# Side-chain changes in a nanobody directed at a TfoX/Sxy family protein

The target is a TfoX/Sxy family protein from Nisaea, with the sequence MATSSELADYITEMLEPLGDIRAHRMFGGYGIKYGEVNFALLLDDLPYFRVDESSRPGYESRGSEPFRYQRKGKTATLVNYWEVPAEILDDPEIFRDWARTAIDAAFKAHKPKRKKAPAS

The starting nanobody, numbered sequentially rather than by an antibody scheme, is EVQLVESGGGLVQPGGSLTLSCAASGSTFFIINTAWYRQAPGKKRELVAGIVDGGSTNYMDSVKGRFTISRDNAKNSVYLQMNSLRAEDTAVYYCAALAIDSYGFPHEYWGQGTLVTVSS

Predicted complex (target, then binder):
């Protein structure tokens, strides 16, 4: 299970017009950030975007699936990360639109660091 | 957060064997990948072996056939069996993991390292 640097470079170049896009290598793949917030994972040489309840139907309607991995006899899933379909990846304008939606989903889930308010 | 604790390092003669262990503990996290790295004095840290949650493994060329990585999900532990040890295997060995937190964000965790010395 490995992801090539060529995929990471391709994704980063296609998304550059969004600004502040960076790939960072992780064990077995890459994470893709907008600013400080990760919104995509490159795993098994495929791009997976952050998905929430509002964006999931668009992935399902195109036959996409969440990232799944195997244990002997068992399958587990990352329900918040879905494979970007190849036809979307191949269209830069549409790919960037899907990336914007993934960024929005990630920011909604992101918990900014703040000093705790007093409990009372 | 995840804590990784290595053990099993020590002094061994060339041709000998050691088993390294990496125990993971902490908050509810979803560990996707685990790997062993090593760093010899004056050298950069290098990937030795990795195991993904589905069981697939990878090894650097110089350890293939001598080292075996394995996982025990019940104990939340990963092992590195090192056989036919050579002087060039002398290094500090680190356990590392890619984990997804409860908000769906990836994090990289590192252990503190365990020293392996192969010397007559």
């Amino acid at each position: 299970m490995a992801t090539s640097s060529e995929l990471a470079d391709y994704i980063t170049e296609m998304l550059e017009p969004l600004g502040d896009i960076r790939a960072h290598r992780m064990f077995g793949g890459y994470g893709i950030k907008y600013g400080e917030v990760n919104f995509a994972l490159l795993l098994d040489d495929l791009p997976y975007f952050r998905v929430d309840e509002s964006s999931r139907p668009g992935y399902e309607s195109r036959g996409s699936e969440p990232f799944r991995y195997q244990r002997k006899g068992k399958t587990a899933t990352l329900v918040n990360y879905w494979e970007v379909p190849a036809e979307i990846l191949d269209d830069p304008e549409i790919f960037r639109d899907w990336a914007r939606t993934a960024i929005d989903a990630a920011f909604k889930a992101h918990k900014p660091k703040r000093k705790k308010a007093p409990a009372s | 957060e995840v804590q990784l604790v290595e053990s099993g390092g020590g002094l061994v003669q060339p041709g000998g064997s050691l088993t390294l262990s990496c125990a993971a503990s902490g908050s509810t996290f979803f560990i996707i990948n685990t790997a062993w790295y090593r760093q010899a004095p004056g050298k950069k840290r290098e990937l030795v072996a990795g195991i993904v949650d589905g069981g697939s493994t990878n090894y650097m060329d110089s350890v293939k056939g001598r080292f075996t990585i394995s996982r025990d999900n019940a104990k939340n532990s990963v092992y590195l069996q090192m056989n036919s040890l050579r002087a060039e295997d002398t290094a500090v060995y680190y356990c590392a993991a890619l984990a997804i937190d409860s908000y769906g964000f990836p994090h990289e965790y590192w252990g503190q390292g365990t020293l392996v010395t192969v010397s007559s």

Every structure and every effect on binding reported here comes from computation, not from experiment.

Round 1. Our model suggests that D53G greatly enhances recognition of the target. In the binder's CDR2, Asp53 rests against target Tyr69, whereas Gly53 forms a backbone-to-backbone hydrogen bond with target Gln70. Binder Asn73 also gains a contact with target Lys72. Glycine has no side chain and unusual backbone freedom, which probably lets the two main chains approach closely enough to pair. This variant becomes the parent sequence, on which further changes are made.

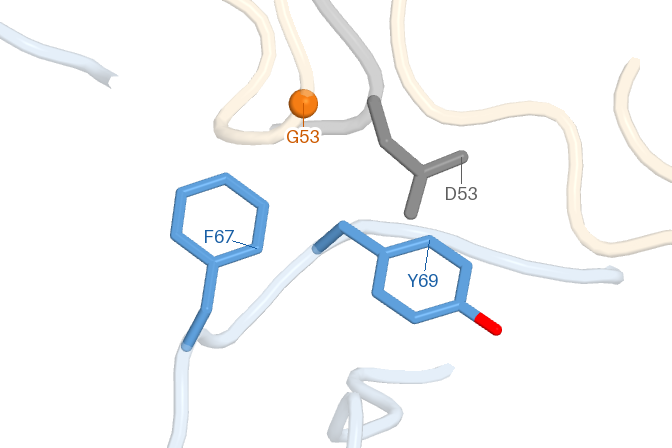
D53G beside target Phe67 and Tyr69, with the old binder laid onto the new pose, the old side chain in gray, the new residue in orange and target residues in blue. Throughout, dashed lines are the polar contacts of just the one model drawn; a bond that most other predictions lack is treated as absent in the text.

Round 2. The variant carrying V52R and A97F has about the same predicted affinity as the parent sequence. Val52 in CDR2 only grazes target Gly28 and Asp44, while Arg52 forms salt bridges with Asp44 and Asp45, and the backbone of binder Gly54 gains a hydrogen bond to Asp44. CDR3 position 97 stays at the margin of target Phe27. The gains may be offset by two lost contacts, binder Asn73 with target Lys72 and binder Phe105 with target Ala106. Neither change is kept.

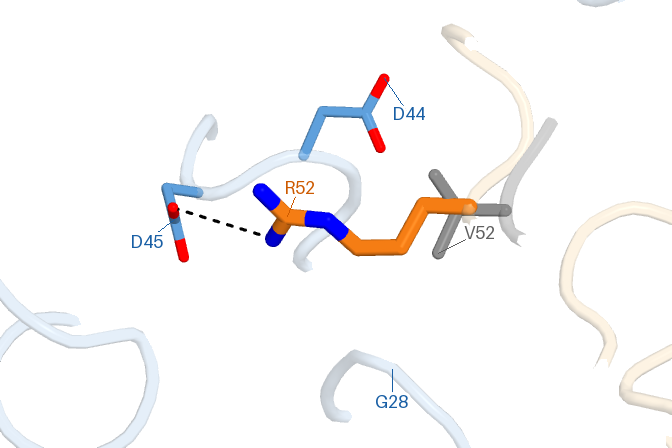
V52R with target Gly28, Asp44 and Asp45.

Round 3. With G53H, predicted binding goes down. The histidine hydrogen-bonds to target Asp44 and the Arg68 backbone, and lies against Phe67, Arg68 and Tyr69. However, the main-chain bond to target Gln70 disappears, binder Ile32 leaves target Leu43 and Leu78, and binder Asn73 leaves Lys72. The close fit allowed by glycine appears to be worth more than the added contacts, and Gly53 stays.

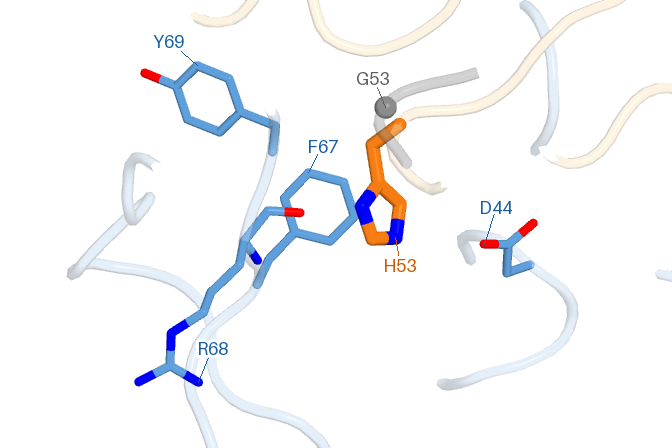
G53H among target Asp44, Phe67, Arg68 and Tyr69.

Round 4. In short, Y103S likely makes little difference to binding. This CDR3 residue hydrogen-bonds to target Arg50 through its backbone, and serine does so just as tyrosine does. The aromatic ring therefore seems to contribute little to the interface. The parent sequence retains Tyr103.

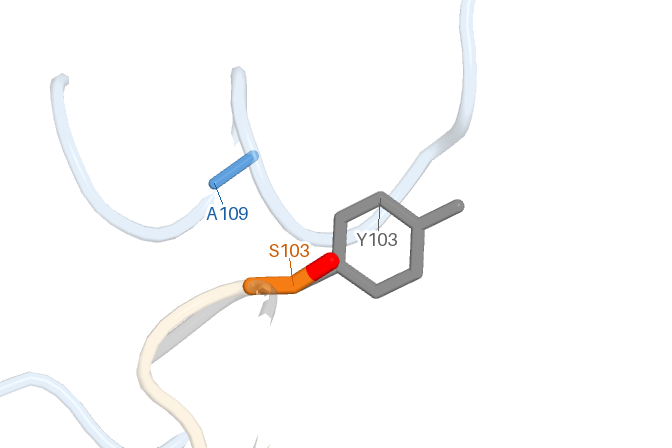
Y103S near target Ala109.

Round 5. Our model suggests that A97G and L98N together severely hinder recognition. In the parent's CDR3, Ala97 only brushes target Phe27, but Leu98 sits against both Met26 and Phe27. The variant cannot be placed reliably on the target, so its contacts are unknown. A polar amide would be a poor partner for these hydrophobic residues, and glycine may loosen the loop, but the two effects cannot be separated. Both changes are dropped.

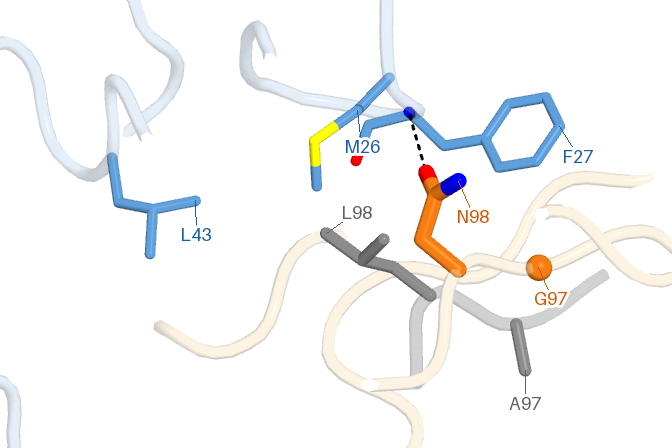
L98N and A97G with target Met26, Phe27 and Leu43.

Round 6. The I32L variant's modelled affinity is lower than that of the parent sequence. Ile32 in CDR1 reaches four hydrophobic target residues: Leu43, Phe67, Tyr69 and Leu78. Leucine keeps the first three but misses Leu78. Two hydrogen bonds to the target backbone also vanish, from binder Gly53 to Gln70 and from binder Glu108 to Phe27. Since the two side chains are isomers, the position of the branch seems to affect how the binder seats. Ile32 is retained.

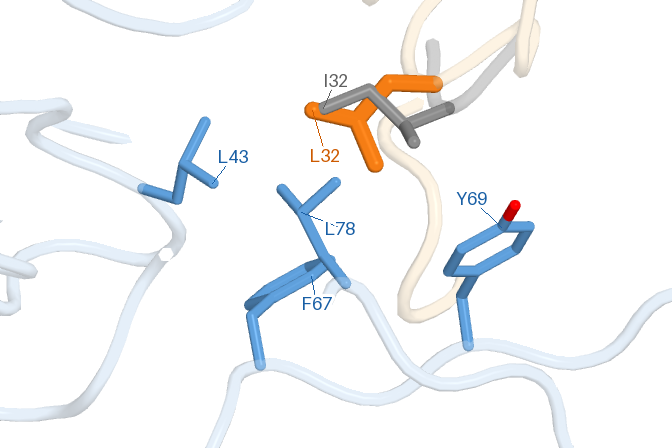
I32L among target Leu43, Phe67, Tyr69 and Leu78.

Round 7. With I32Y, computed binding falls sharply. No dependable model of the complex emerges to show what becomes of the isoleucine's contacts with target Leu43, Phe67, Tyr69 and Leu78. Taken with the leucine result, this suggests a patch that is selective for shape and has little room for a large ring with a polar tip. The change is discarded.

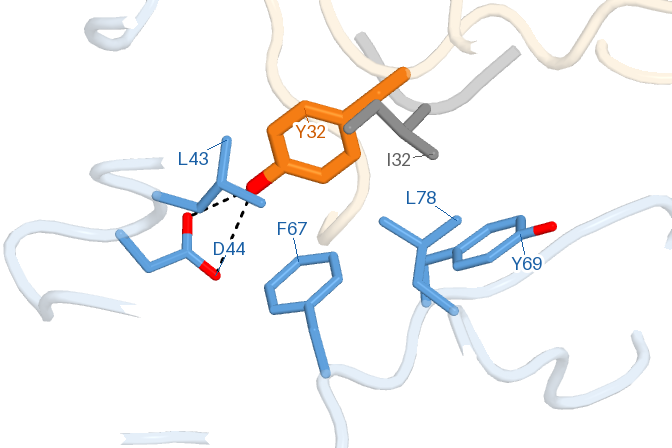
I32Y with target Leu43, Asp44, Phe67, Tyr69 and Leu78.

Round 8. In brief, G53Y likely gives much worse binding. The tyrosine lies along target Tyr69, Gln70 and Arg71, and binder Asn58 picks up target Met1, but the main-chain bond to Gln70 is lost. Aspartate, histidine and tyrosine all lack this bond and all fare worse than glycine, which supports the inference that a side chain here obstructs backbone pairing. Gly53 remains.

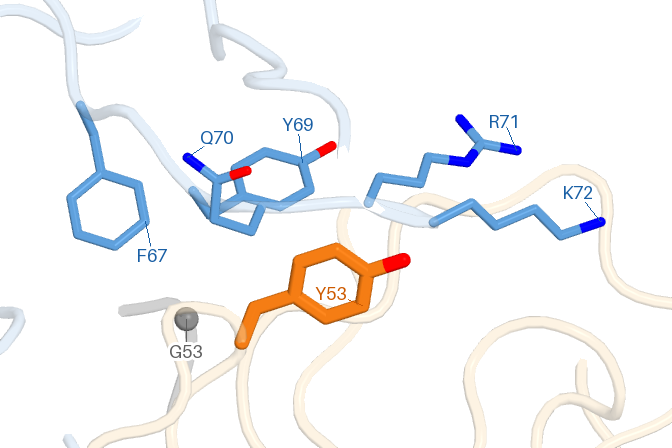
G53Y beside target Phe67, Tyr69, Gln70, Arg71 and Lys72.

Round 9. Our model suggests that D101E with Y109F strongly hinders recognition of the target. Both are conservative changes in CDR3, where Asp101 has no stable target contact and Tyr109 only skims target Phe27. The variant's placement is uncertain, and the parent's contacts do not explain so large a loss. Neither change is carried forward.

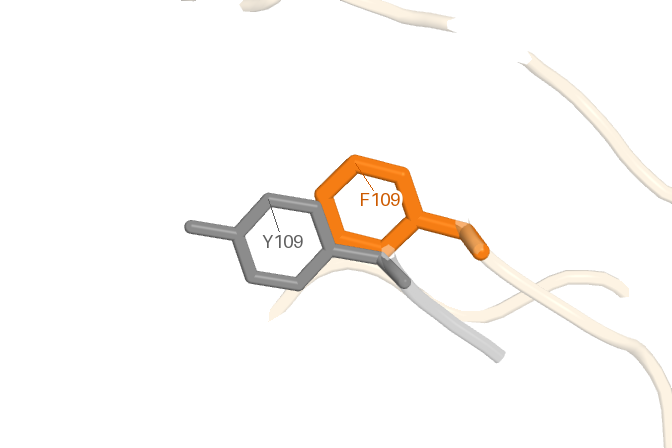
Y109F, with no target residue close enough to be drawn.

Round 10. The F105N variant's affinity is predicted to be lower than the parent's. Phe105 in CDR3 nestles against target Val37 on a strand, Ala106 and Ala109 on a helix, and the adjoining His110. Asparagine makes only glancing contact with target Asn38 and His110. A short, polar side chain presumably cannot cover this largely nonpolar surface as the ring does, and Phe105 is kept.

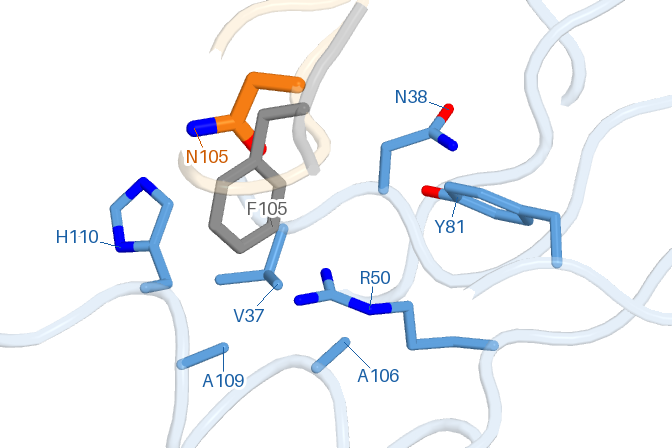
F105N with target Val37, Asn38, Arg50, Tyr81, Ala106, Ala109 and His110.

Round 11. With F30Y and N33P together, predicted binding drops steeply. In the parent's CDR1, Phe30 leans on target Tyr69 and Arg71, and Asn33 hydrogen-bonds to the backbone of target Phe27. The variant yields no trustworthy binding geometry. Proline may distort the loop next to binder Ile32, or the added hydroxyl may be hard to accommodate, but neither change is tested alone. Both are set aside.

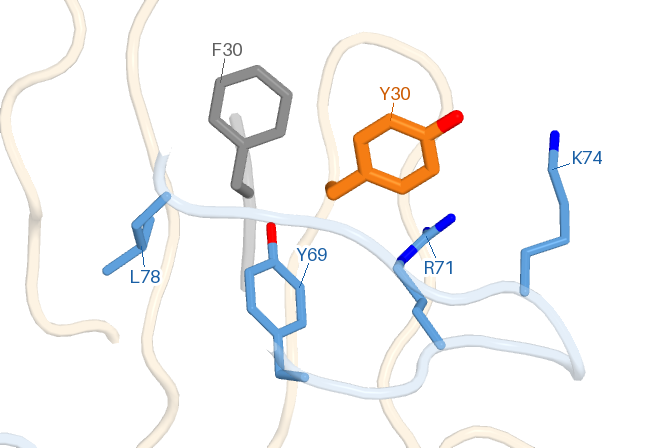
F30Y near target Tyr69, Arg71, Lys74 and Leu78.

Round 12. Put briefly, G104N likely makes binding far worse. Gly104 in CDR3 hydrogen-bonds through its backbone to target Tyr81, while the asparagine variant has no reliably modelled complex. The loop may need a conformation that favors glycine, or it may pass too close to the target to fit a side chain comfortably. The parent sequence is unchanged.

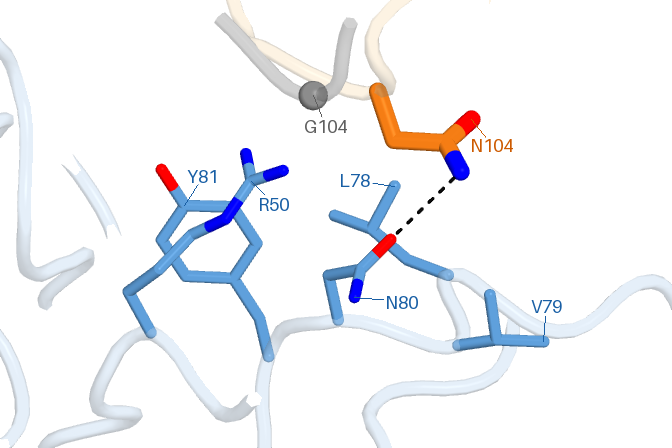
G104N with target Arg50, Leu78, Val79, Asn80 and Tyr81.

Round 13. Our model suggests that E108Q does not appreciably affect recognition. Glu108 in CDR3 contacts target Met26 and Phe27 and hydrogen-bonds to the Phe27 backbone. Glutamine gives up the Met26 contact but preserves both interactions with Phe27, so the ability to hydrogen-bond appears to matter more than the negative charge. Glu108 stays.

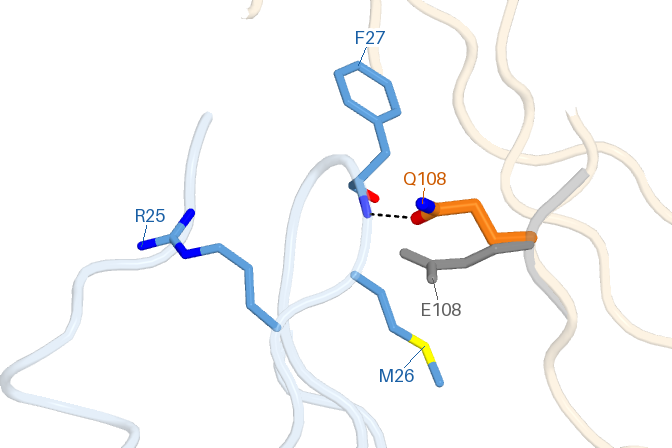
E108Q beside target Arg25, Met26 and Phe27.

Round 14. The variant combining F30V and N33A has a higher predicted affinity than the parent sequence. Val30 keeps target Tyr69 but releases target Arg71, and Ala33 gives up the hydrogen bond to target Phe27, which it scarcely reaches. Binder Ile32 also loses target Leu43. In exchange, binder Val52 settles against target Asp44, and binder Asn73 pairs its backbone with that of target Lys72. A less bulky CDR1 may let neighboring loops move in, although neither change can be credited alone. Both enter the parent sequence.

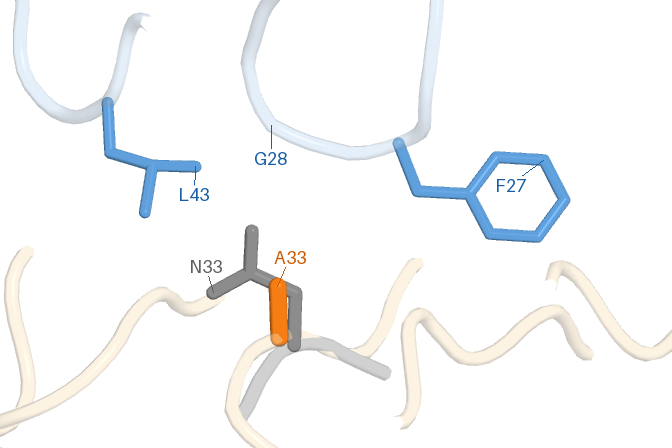
N33A with target Phe27, Gly28 and Leu43.

Round 15. With F105N made on the new parent sequence, predicted binding goes far down. As in round 10, the ring's contacts with target Val37, Ala106, Ala109 and His110 give way to marginal ones with Asn38 and His110. This time binder Ile32 also loses target Leu78, and binder Asn73 loses its main-chain bond to target Lys72. Phe105 may thus help to steady distant parts of the interface, and it is again retained.

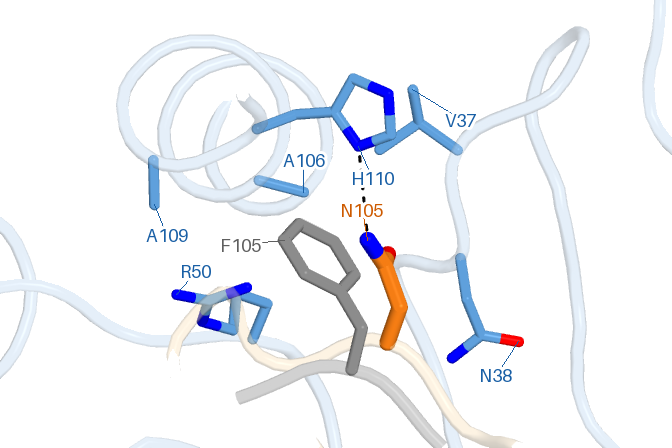
F105N among target Val37, Asn38, Arg50, Ala106, Ala109 and His110.

Round 16. In short, V30A likely gives better binding. Alanine still touches target Tyr69, and the differences appear in the binder's framework. Binder Arg71 gains a hydrogen bond to the backbone of target Gln70, and binder Asn73 trades its contacts with target Lys72 for a main-chain bond with target Gly73. A methyl group seems sufficient at position 30, and removing the extra bulk may let the framework sit better along this stretch of the target. Ala30 joins the parent sequence.

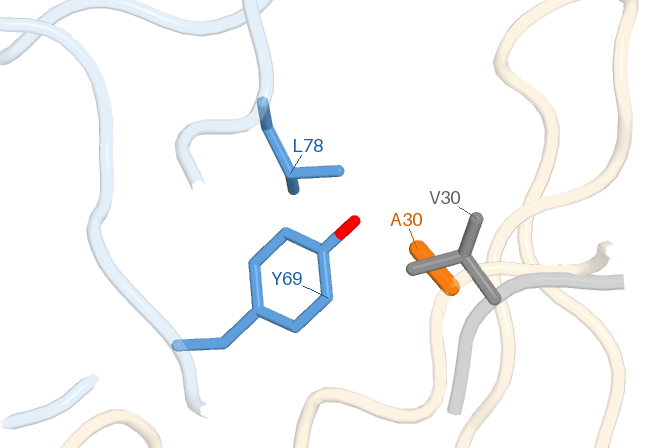
V30A near target Tyr69 and Leu78.

Round 17. Our model suggests that G54Y with G104R greatly hinders recognition. In CDR2, Gly54 lightly touches target Arg68, Tyr69 and Gln70, whereas Tyr54 rests on Gln70 and Thr75. Arg104 replaces the bond to target Tyr81 with bonds to Arg50 and Asn80. Binder Asn73 regains target Lys72, but both framework hydrogen bonds acquired in round 16 are lost. Added bulk at either glycine could displace the binder, and round 12 is consistent with a cost at position 104. Neither change is kept.

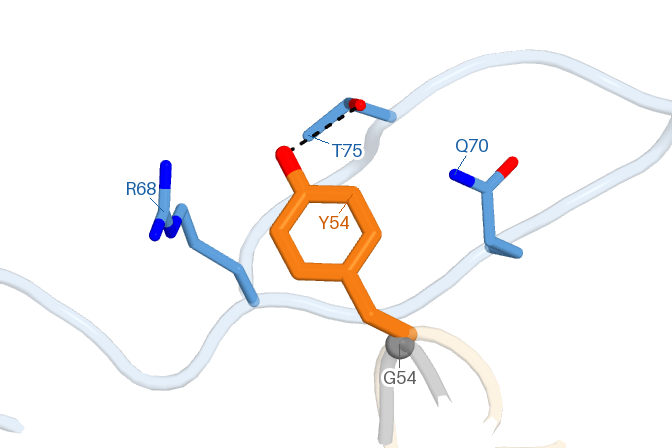
G54Y with target Arg68, Gln70 and Thr75.

Round 18. The I100N variant's computed affinity is much lower than that of the parent sequence. Ile100 in CDR3 lies against target Leu78, which binder Ile32 also touches. With asparagine, the model finds no convincing arrangement of the two proteins. The probable cause is the replacement of a hydrophobic contact by an amide that is costly to remove from water. Ile100 remains.

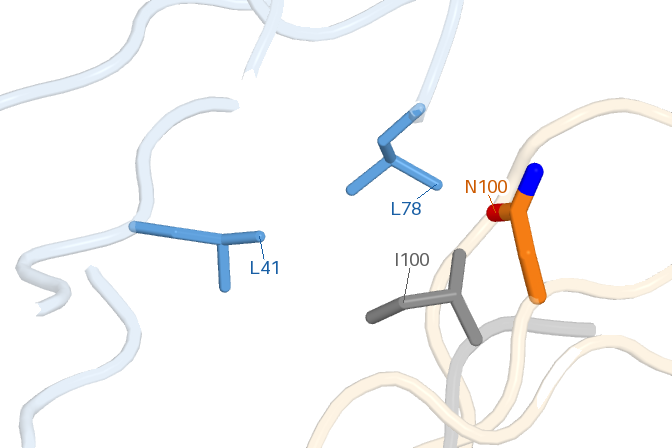
I100N beside target Leu41 and Leu78.

Round 19. With A30L and V52A together, predicted binding falls a long way. Leu30 exchanges alanine's packing against target Tyr69 for faint contacts with Tyr69, Thr77 and Leu78. Val52 fits against target Gly28, Asp44 and Phe67 in the parent, whereas Ala52 hardly reaches Asp44. Hydrogen bonds from binder Ser56 to target Asp44 and from binder Asn73 to target Gly73 also break. The loss could reflect too much bulk at position 30, too little at 52, or both, and the pair is rejected.

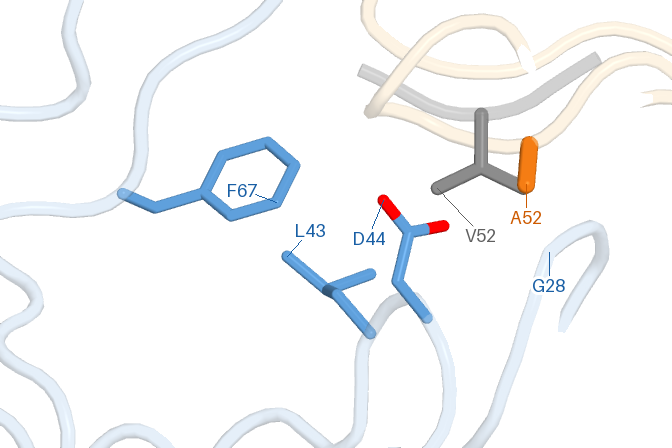
V52A with target Gly28, Leu43, Asp44 and Phe67.

The best design of the series is the variant from round 16, which differs from the start by F30A, N33A and D53G. It is predicted to bind far better than the starting nanobody, and its interface is modelled with confidence. Its sequence is EVQLVESGGGLVQPGGSLTLSCAASGSTFAIIATAWYRQAPGKKRELVAGIVGGGSTNYMDSVKGRFTISRDNAKNSVYLQMNSLRAEDTAVYYCAALAIDSYGFPHEYWGQGTLVTVSS

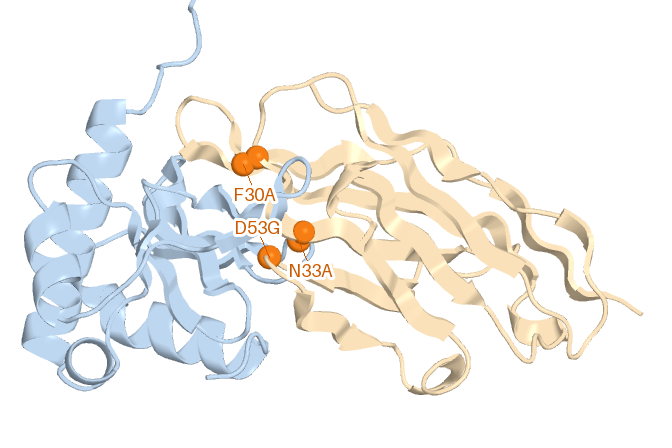
The whole final complex, with the target in pale blue, the binder in pale orange and the side chains that differ from the start as orange spheres.

Taken together, the predictions favor a binder that covers the target's nonpolar patches with well-fitted hydrophobic side chains. Binder Ile32 meets target Phe67, Tyr69 and Leu78, with binder Ile100 also on Leu78 and binder Val52 on Phe67 and its neighbors. Binder Phe105 lays an aromatic ring against target Val37, Ala109 and His110. Target Met26 and Phe27 are enclosed by binder Leu98 and Glu108 together with Tyr37, Ala96, Pro106 and Trp110, although these last four are not varied here.

Around these anchors, the predictions favor small residues: glycine at 53 and 104, alanine at 30 and, with less direct support, alanine at 33. These seem to permit close approach and hydrogen bonds involving the main chain, such as those from framework Arg71 and Asn73 to target Gln70 and Gly73. Serine at 103 and glutamine at 108 are tolerated, each preserving its hydrogen bond. The predictions disfavor asparagine in place of the hydrophobic anchors, leucine or tyrosine at 32, and added side chains at 53 or 104, even when those side chains make new contacts of their own.